Design review of a minibinder against a bacterial pyrophosphokinase

A leucine on a target loop met the starting binder in two ways, taking a hydrogen bond to its backbone from one helix while lying against nonpolar side chains from another. The target was bacterial 2-amino-4-hydroxy-6-hydroxymethyldihydropteridine pyrophosphokinase, and the design was a 67-residue minibinder. All structures and binding outcomes here were computed, and none was measured.

Target sequence: MALIALGSNLGDREAHLSGAVRALEQLPDSRCLGVSSWLQTAAVDAPPGSPPFLNGALLLDTTLPPHELLIALQRIETLAGRQRRTPNGPRTLDLDLILHGNSVLRGPELSLPHPRAHLRDFVLLPAAEVAPQLTHPLLQRSLAELRDELMLRAGEASSEPADAPTRDGPDDAASDASRNPAGEAPA

Starting binder: MSAIERIRRFLISMRGAGLEEQKRQALETMREAGLDADEVERRLNEVETEDDLSELLMDYIIELAAQ

Here is the predicted structure of the unmutated complex.
Amino acid sequence: MALIALGSNLGDREAHLSGAVRALEQLPDSRCLGVSSWLQTAAVDAPPGSPPFLNGALLLDTTLPPHELLIALQRIETLAGRQRRTPNGPRTLDLDLILHGNSVLRGPELSLPHPRAHLRDFVLLPAAEVAPQLTHPLLQRSLAELRDELMLRAGEASSEPADAPTRDGPDDAASDASRNPAGEAPA
Amino acid sequence: MSAIERIRRFLISMRGAGLEEQKRQALETMREAGLDADEVERRLNEVETEDDLSELLMDYIIELAAQ
Repeated sequence: MALIALGSNLGDREAHLSGAVRALEQLPDSRCLGVSSWLQTAAVDAPPGSPPFLNGALLLDTTLPPHELLIALQRIETLAGRQRRTPNGPRTLDLDLILHGNSVLRGPELSLPHPRAHLRDFVLLPAAEVAPQLTHPLLQRSLAELRDELMLRAGEASSEPADAPTRDGPDDAASDASRNPAGEAPA
Repeated sequence: MSAIERIRRFLISMRGAGLEEQKRQALETMREAGLDADEVERRLNEVETEDDLSELLMDYIIELAAQ
């Protein structure tokens, strides 16, 4: 099973997200098991006037290998009109591979499990909605448990709770996995 | 508690403190887990982002589990 994060903050965001769901449903050797509701989030640290995101998650039953699924996600993004690769620019459609079964991969094109998903409420909340019992293979916690920890920490942490934690939109660095500098240890 | 479980708990709770403070806390966590503090500090010195830190800590889980 694969967990896919979806995001859009340009144009008719719901239409872009619905189009992505339909394209994912048509992938070979794949079946959509569920789609979350859409969550609106602010475009924090983005240029002034940046529109808010809609974010969601999709659970896919697939026999496609991780890298083949990544290529398919990239093609769906391209068909939706993704031409900008600026980290802070508006995005017609972002699709991110968060989990692919129990796969553990570290590479310049793809890192699984996604290294930041468990820290991002705009990823983790929709993910826990659609697949609450799915287990993170490295953290050995369900998505529901990770969501509960995230929400508990948000409620407890705040000697300075002026605003929600900084949000970068749906995983700007990992969604451009070809530019991820790799997860290798620095030494 | 196991070394791996200590690292998992840190990863789950890792937020908002700024990278250098997170790296200091990570070093303490890894020392308490029984890892070689000199090697951990050397790897942490190459970490430039919160993403790099999370990836490094996940790599430690992988390495420890392979033992």

That leucine was target L138. The binder's first helix lay along target L138 to R141, and the loop after it reached target L119 and L150. Its fourth helix covered target V104, P115 and L138 and paired acidic side chains with target R106, R116 and R120.

The first variant combined R to L at position 15 with E to A at position 55, and predicted affinity improved. In the binder's loop, R15 had rested against target L150, while L15 also reached L119 and R153, plausibly a better match for a leucine-rich patch. On the fourth helix, E55 had leaned on target P115, whereas A55 only grazed P115 and R106. This comparison could not divide the credit, and both mutations were carried forward as the current lead.

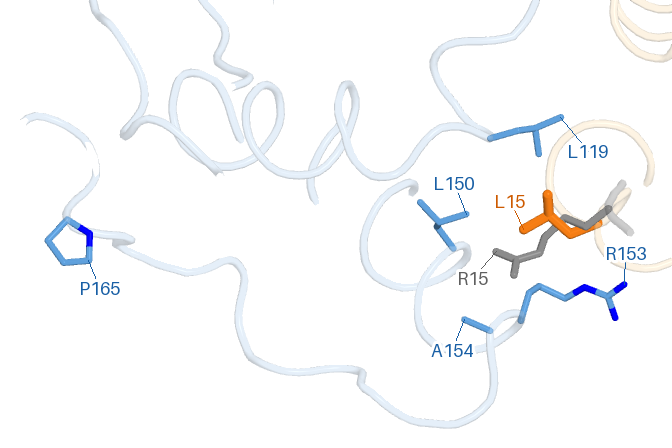
R to L at binder position 15, with the old side chain gray, the new one orange, and target residues including L119, L150 and R153 blue. Each close-up shows one of several predicted models, with close polar atoms joined by dashes; the text counts only contacts that most of the models share.

Swapping R to K at position 8 gave a much weaker predicted binder. From the first helix, R8 had hydrogen-bonded to the backbone of target L138 and lain against L139 and Q140. Lysine kept only the L139 contact. Since the charge was preserved, arginine's reach and broad hydrogen-bonding tip probably made the difference.

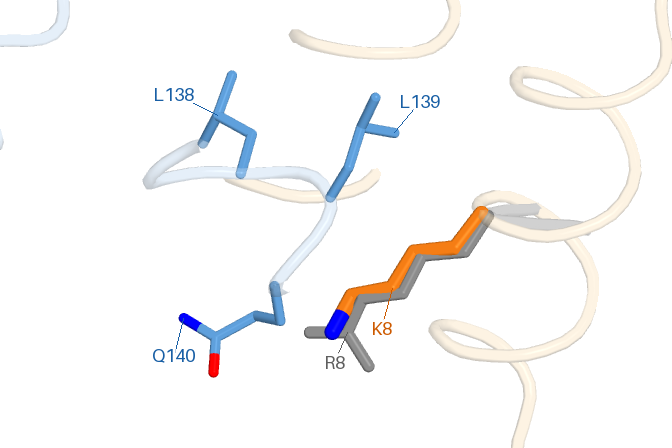
R to K at binder position 8, with target L138, L139 and Q140.

When I to M at position 62 went into the binder, predicted affinity rose. On the fourth helix, I62 had touched target V104, R106 and L138, and methionine kept V104 and L138. No new contact explained the gain, though a flexible, unbranched chain may have fitted that nonpolar pair better. This variant became the current lead.

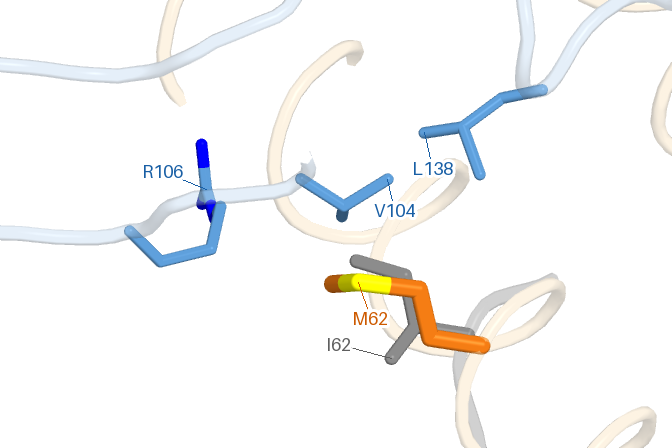
I to M at binder position 62, with target V104, R106 and L138.

Pairing E to F at position 50 with A to E at position 55 left predicted binding about unchanged. On the fourth helix, F50 stayed against target R116 without glutamate's salt bridge. Position 55 traded its backbone hydrogen bond to target R106 for a hydrogen bond to target S111. The binder also shifted, and its D51 lost a salt bridge to target R120. Gains and losses may have cancelled, and neither mutation was kept.

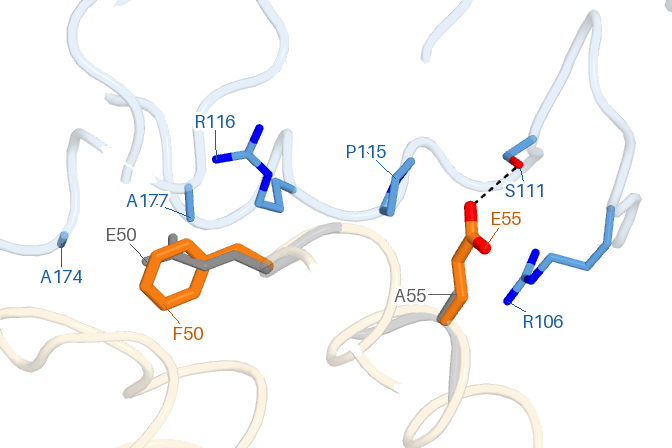
E to F at binder position 50 and A to E at position 55, with target R106, S111, P115 and R116.

R to Q at position 8, together with L to M at position 11, greatly weakened predicted binding. Binder Q8 kept the hydrogen bond to target L138 but lost Q140. A turn along the helix, M11 matched leucine's contact with target L139 and backbone hydrogen bond to H118. Binder D51 and A55 lost their bonds to target R120 and R106, respectively. Preserving the L138 bond was apparently not enough.

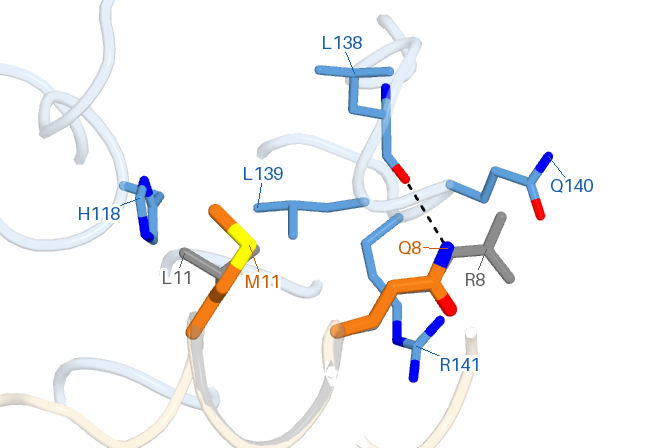
R to Q at binder position 8 and L to M at position 11, with target H118, L138, L139 and Q140.

With L to M at position 11 alone, the complex was predicted to be less stable. The contacts with target H118 and L139 persisted, and binder M58 even gained one with target P113, so the contacts did not explain the decline. It was smaller than the preceding one, suggesting that binder Q8 had carried its own cost.

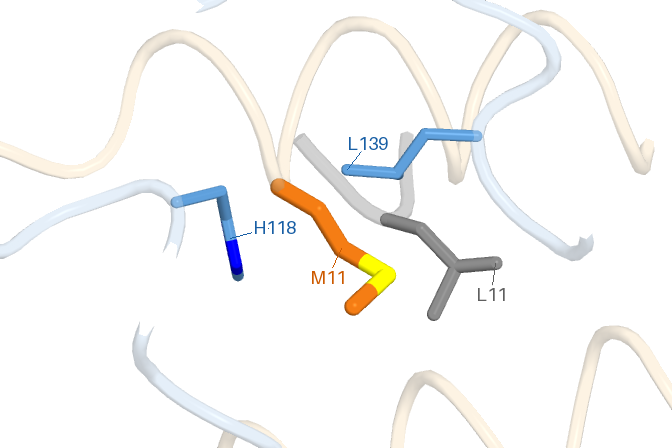
L to M at binder position 11, with target H118 and L139.

The next mutation was M to Y at position 14, and predicted affinity worsened. Both side chains reached target L119 from the binder's loop, but with tyrosine, neighbouring binder L15 lost target L150. The rigid ring may have disturbed how the loop sat.

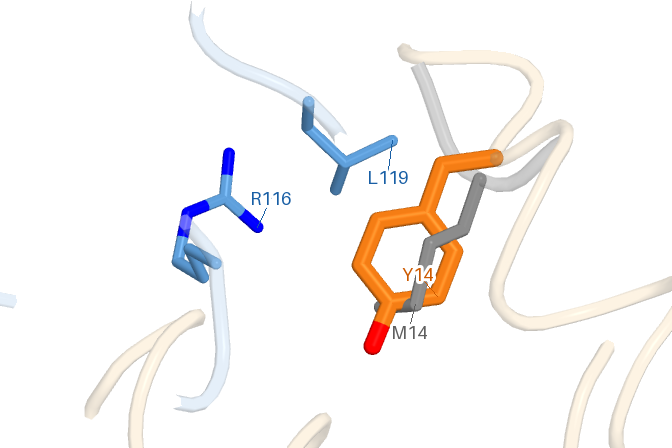
M to Y at binder position 14, with target R116 and L119.

Swapping L to M at position 11 and E to F at position 50 produced a far weaker binder in the model. Binder M11 again kept leucine's contacts, but the salt bridges from binder position 50 to target R116 and from binder D51 to target R120 disappeared. Those losses could explain a steeper fall than with M11 alone.

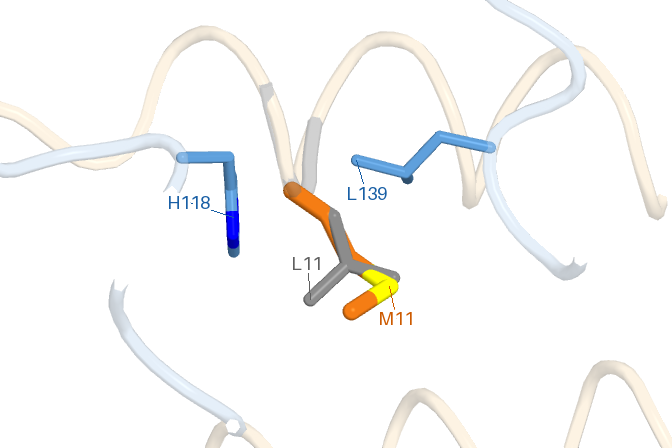
L to M at binder position 11, beside target H118 and L139.

When R to E at position 9 and T to S at position 49 were introduced, computed affinity fell. On the first helix, E9 replaced a like-charge approach to target R141 with a salt bridge, while binder loop position 49 had no lasting target contact in either form. The contacts left this result unexplained, and neither mutation was tested alone.

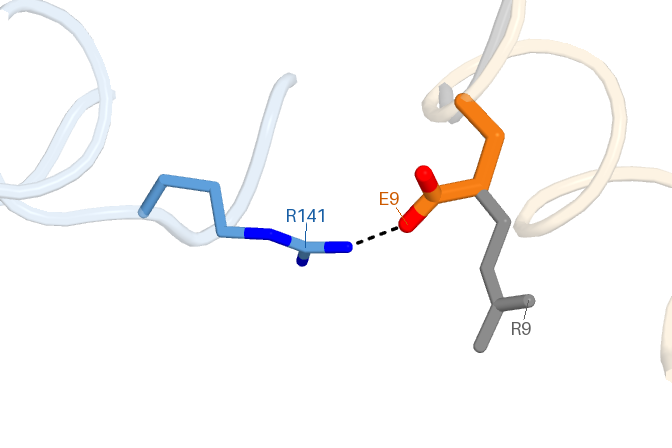
R to E at binder position 9, with target R141.

L to R at position 15 weakened predicted binding to the target. Leucine had nestled against target L119 and L150, whereas arginine only brushed R153 and A157. Binder A55 also lost its backbone bond to target R106. This reversal isolated position 15 and supported a nonpolar side chain there.

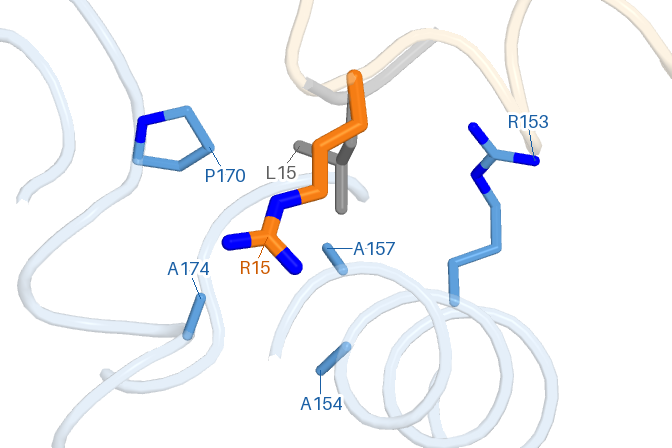
L to R at binder position 15, with target R153, A154 and A157.

L to M at position 11 plus A to E at position 55 reduced modelled binding. Position 11 kept its contacts. Binder E55 lay against target R106 and P115 and hydrogen-bonded to S111, but lacked alanine's backbone bond to R106. Since M11 alone had also fared worse, glutamate could not be assigned a separate penalty.

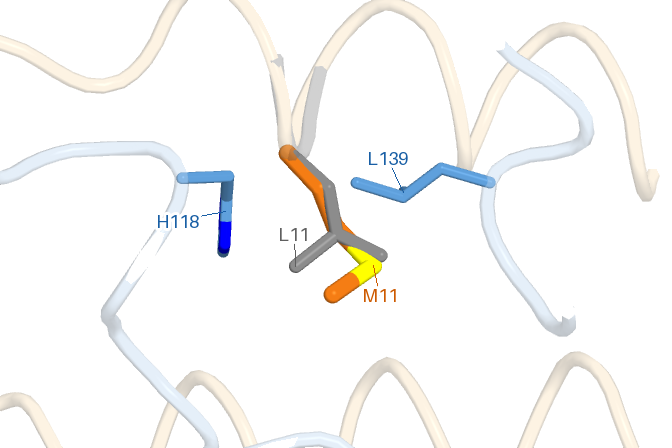
L to M at binder position 11, shown with target H118 and L139.

Once the binder acquired I to L at position 12, the complex was expected to be less stable. From the first helix, I12 had fitted among target L139, R141, L146 and E149. Leucine only skimmed these and nearby residues, and binder D51 lost its bridge to target R120. The two side chains are the same size, so their branching probably mattered.

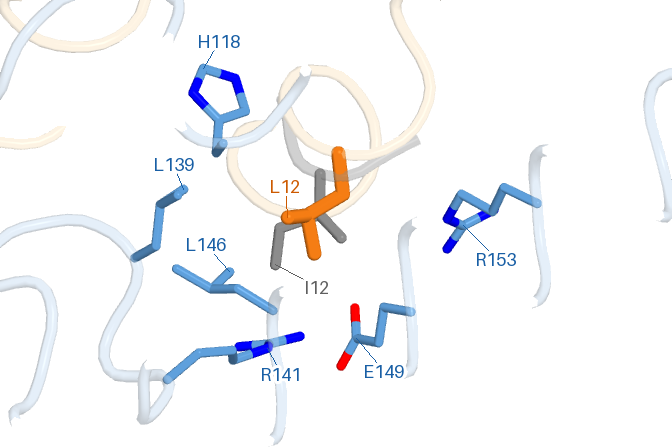
I to L at binder position 12, with target L139, R141, L146 and E149.

Another variant carried R to M at position 9 and I to A at position 12, and predicted affinity worsened sharply. Binder M9 scarcely reached target R141. Binder A12 gave up isoleucine's packing and made a backbone hydrogen bond to target R153, while binder L11 settled against target H118. An underfilled pocket was a likely cause, although position 9 may have contributed.

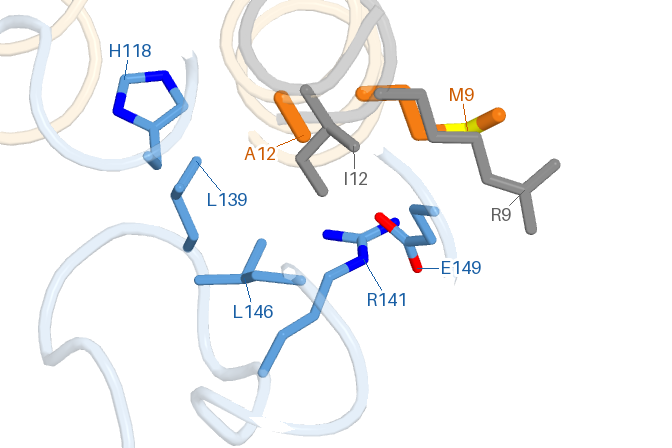
I to A at binder position 12 and R to M at position 9, with target L139, R141, L146 and E149.

Swapping M to F at position 14 left a much weaker predicted binder. Methionine's contact with target L119 vanished, and the ring only grazed target R153. Together with the tyrosine result, this suggested that the loop position suited a slim, flexible chain better than an aromatic one.

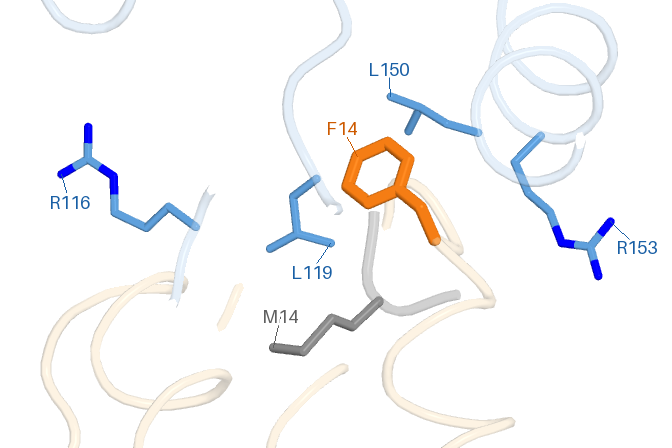
M to F at binder position 14, with target R116, L119, L150 and R153.

When E to F at position 5 and M to R at position 58 went in, predicted affinity fell steeply. Binder E5 had formed a salt bridge from the first helix to target R141, and binder M58 had covered target P115 and L138 from the fourth. The variant could not be placed reliably, so its contacts were unknown. Removing the bridge or putting a charge on a nonpolar patch could each have hurt.

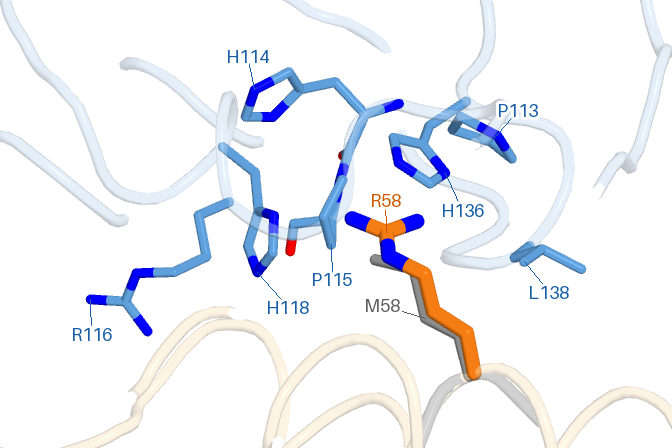
M to R at binder position 58, overlaid on the earlier design's pose, with target P115, H136 and L138.

E to Y at position 50 with M to I at position 62 weakened computed binding. Binder Y50 lost glutamate's packing and salt bridge with target R116 and only brushed target D171 and D172. Binder I62 still met target V104 and L138. The decline fitted the earlier preference for methionine, though the lost bridge may have shared the blame.

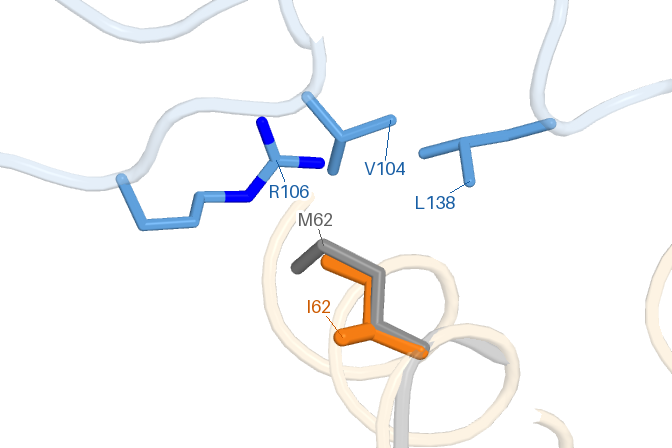
M to I at binder position 62, with target V104, R106 and L138.

The best design overall was the third variant, carrying R to L at position 15, E to A at position 55 and I to M at position 62. Its interface was modelled with confidence, and it was predicted to bind better than the start.

Final binder: MSAIERIRRFLISMLGAGLEEQKRQALETMREAGLDADEVERRLNEVETEDDLSALLMDYIMELAAQ

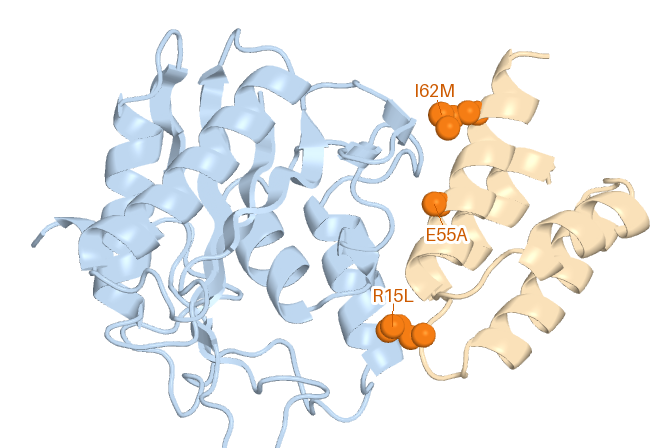
The whole final complex, with the target pale blue, the binder pale orange and side chains that differ from the start as orange spheres.

On the binder's first helix, the predictions favored arginine at position 8 against target L138 to Q140, leucine at 11 against target L139, and isoleucine at 12 among target L139, R141, L146 and E149. Even conservative replacements fared worse at each. In the loop, they favored methionine over aromatic rings at 14 and leucine over arginine at 15, covering target L119 and L150.

On the fourth helix, they favored methionine over isoleucine at 62, against target V104 and L138. The best design also held M58 on target P115 and L138, A55 beside target R106, and the acidic E50, D51 and D59 against target arginines, with E5 doing likewise from the first helix. None of those was tested alone. Beyond the single replacements, the predictions argued against combining F5 with R58 in the binder, and against assuming that an added salt bridge, such as that from binder E9, meant a better design.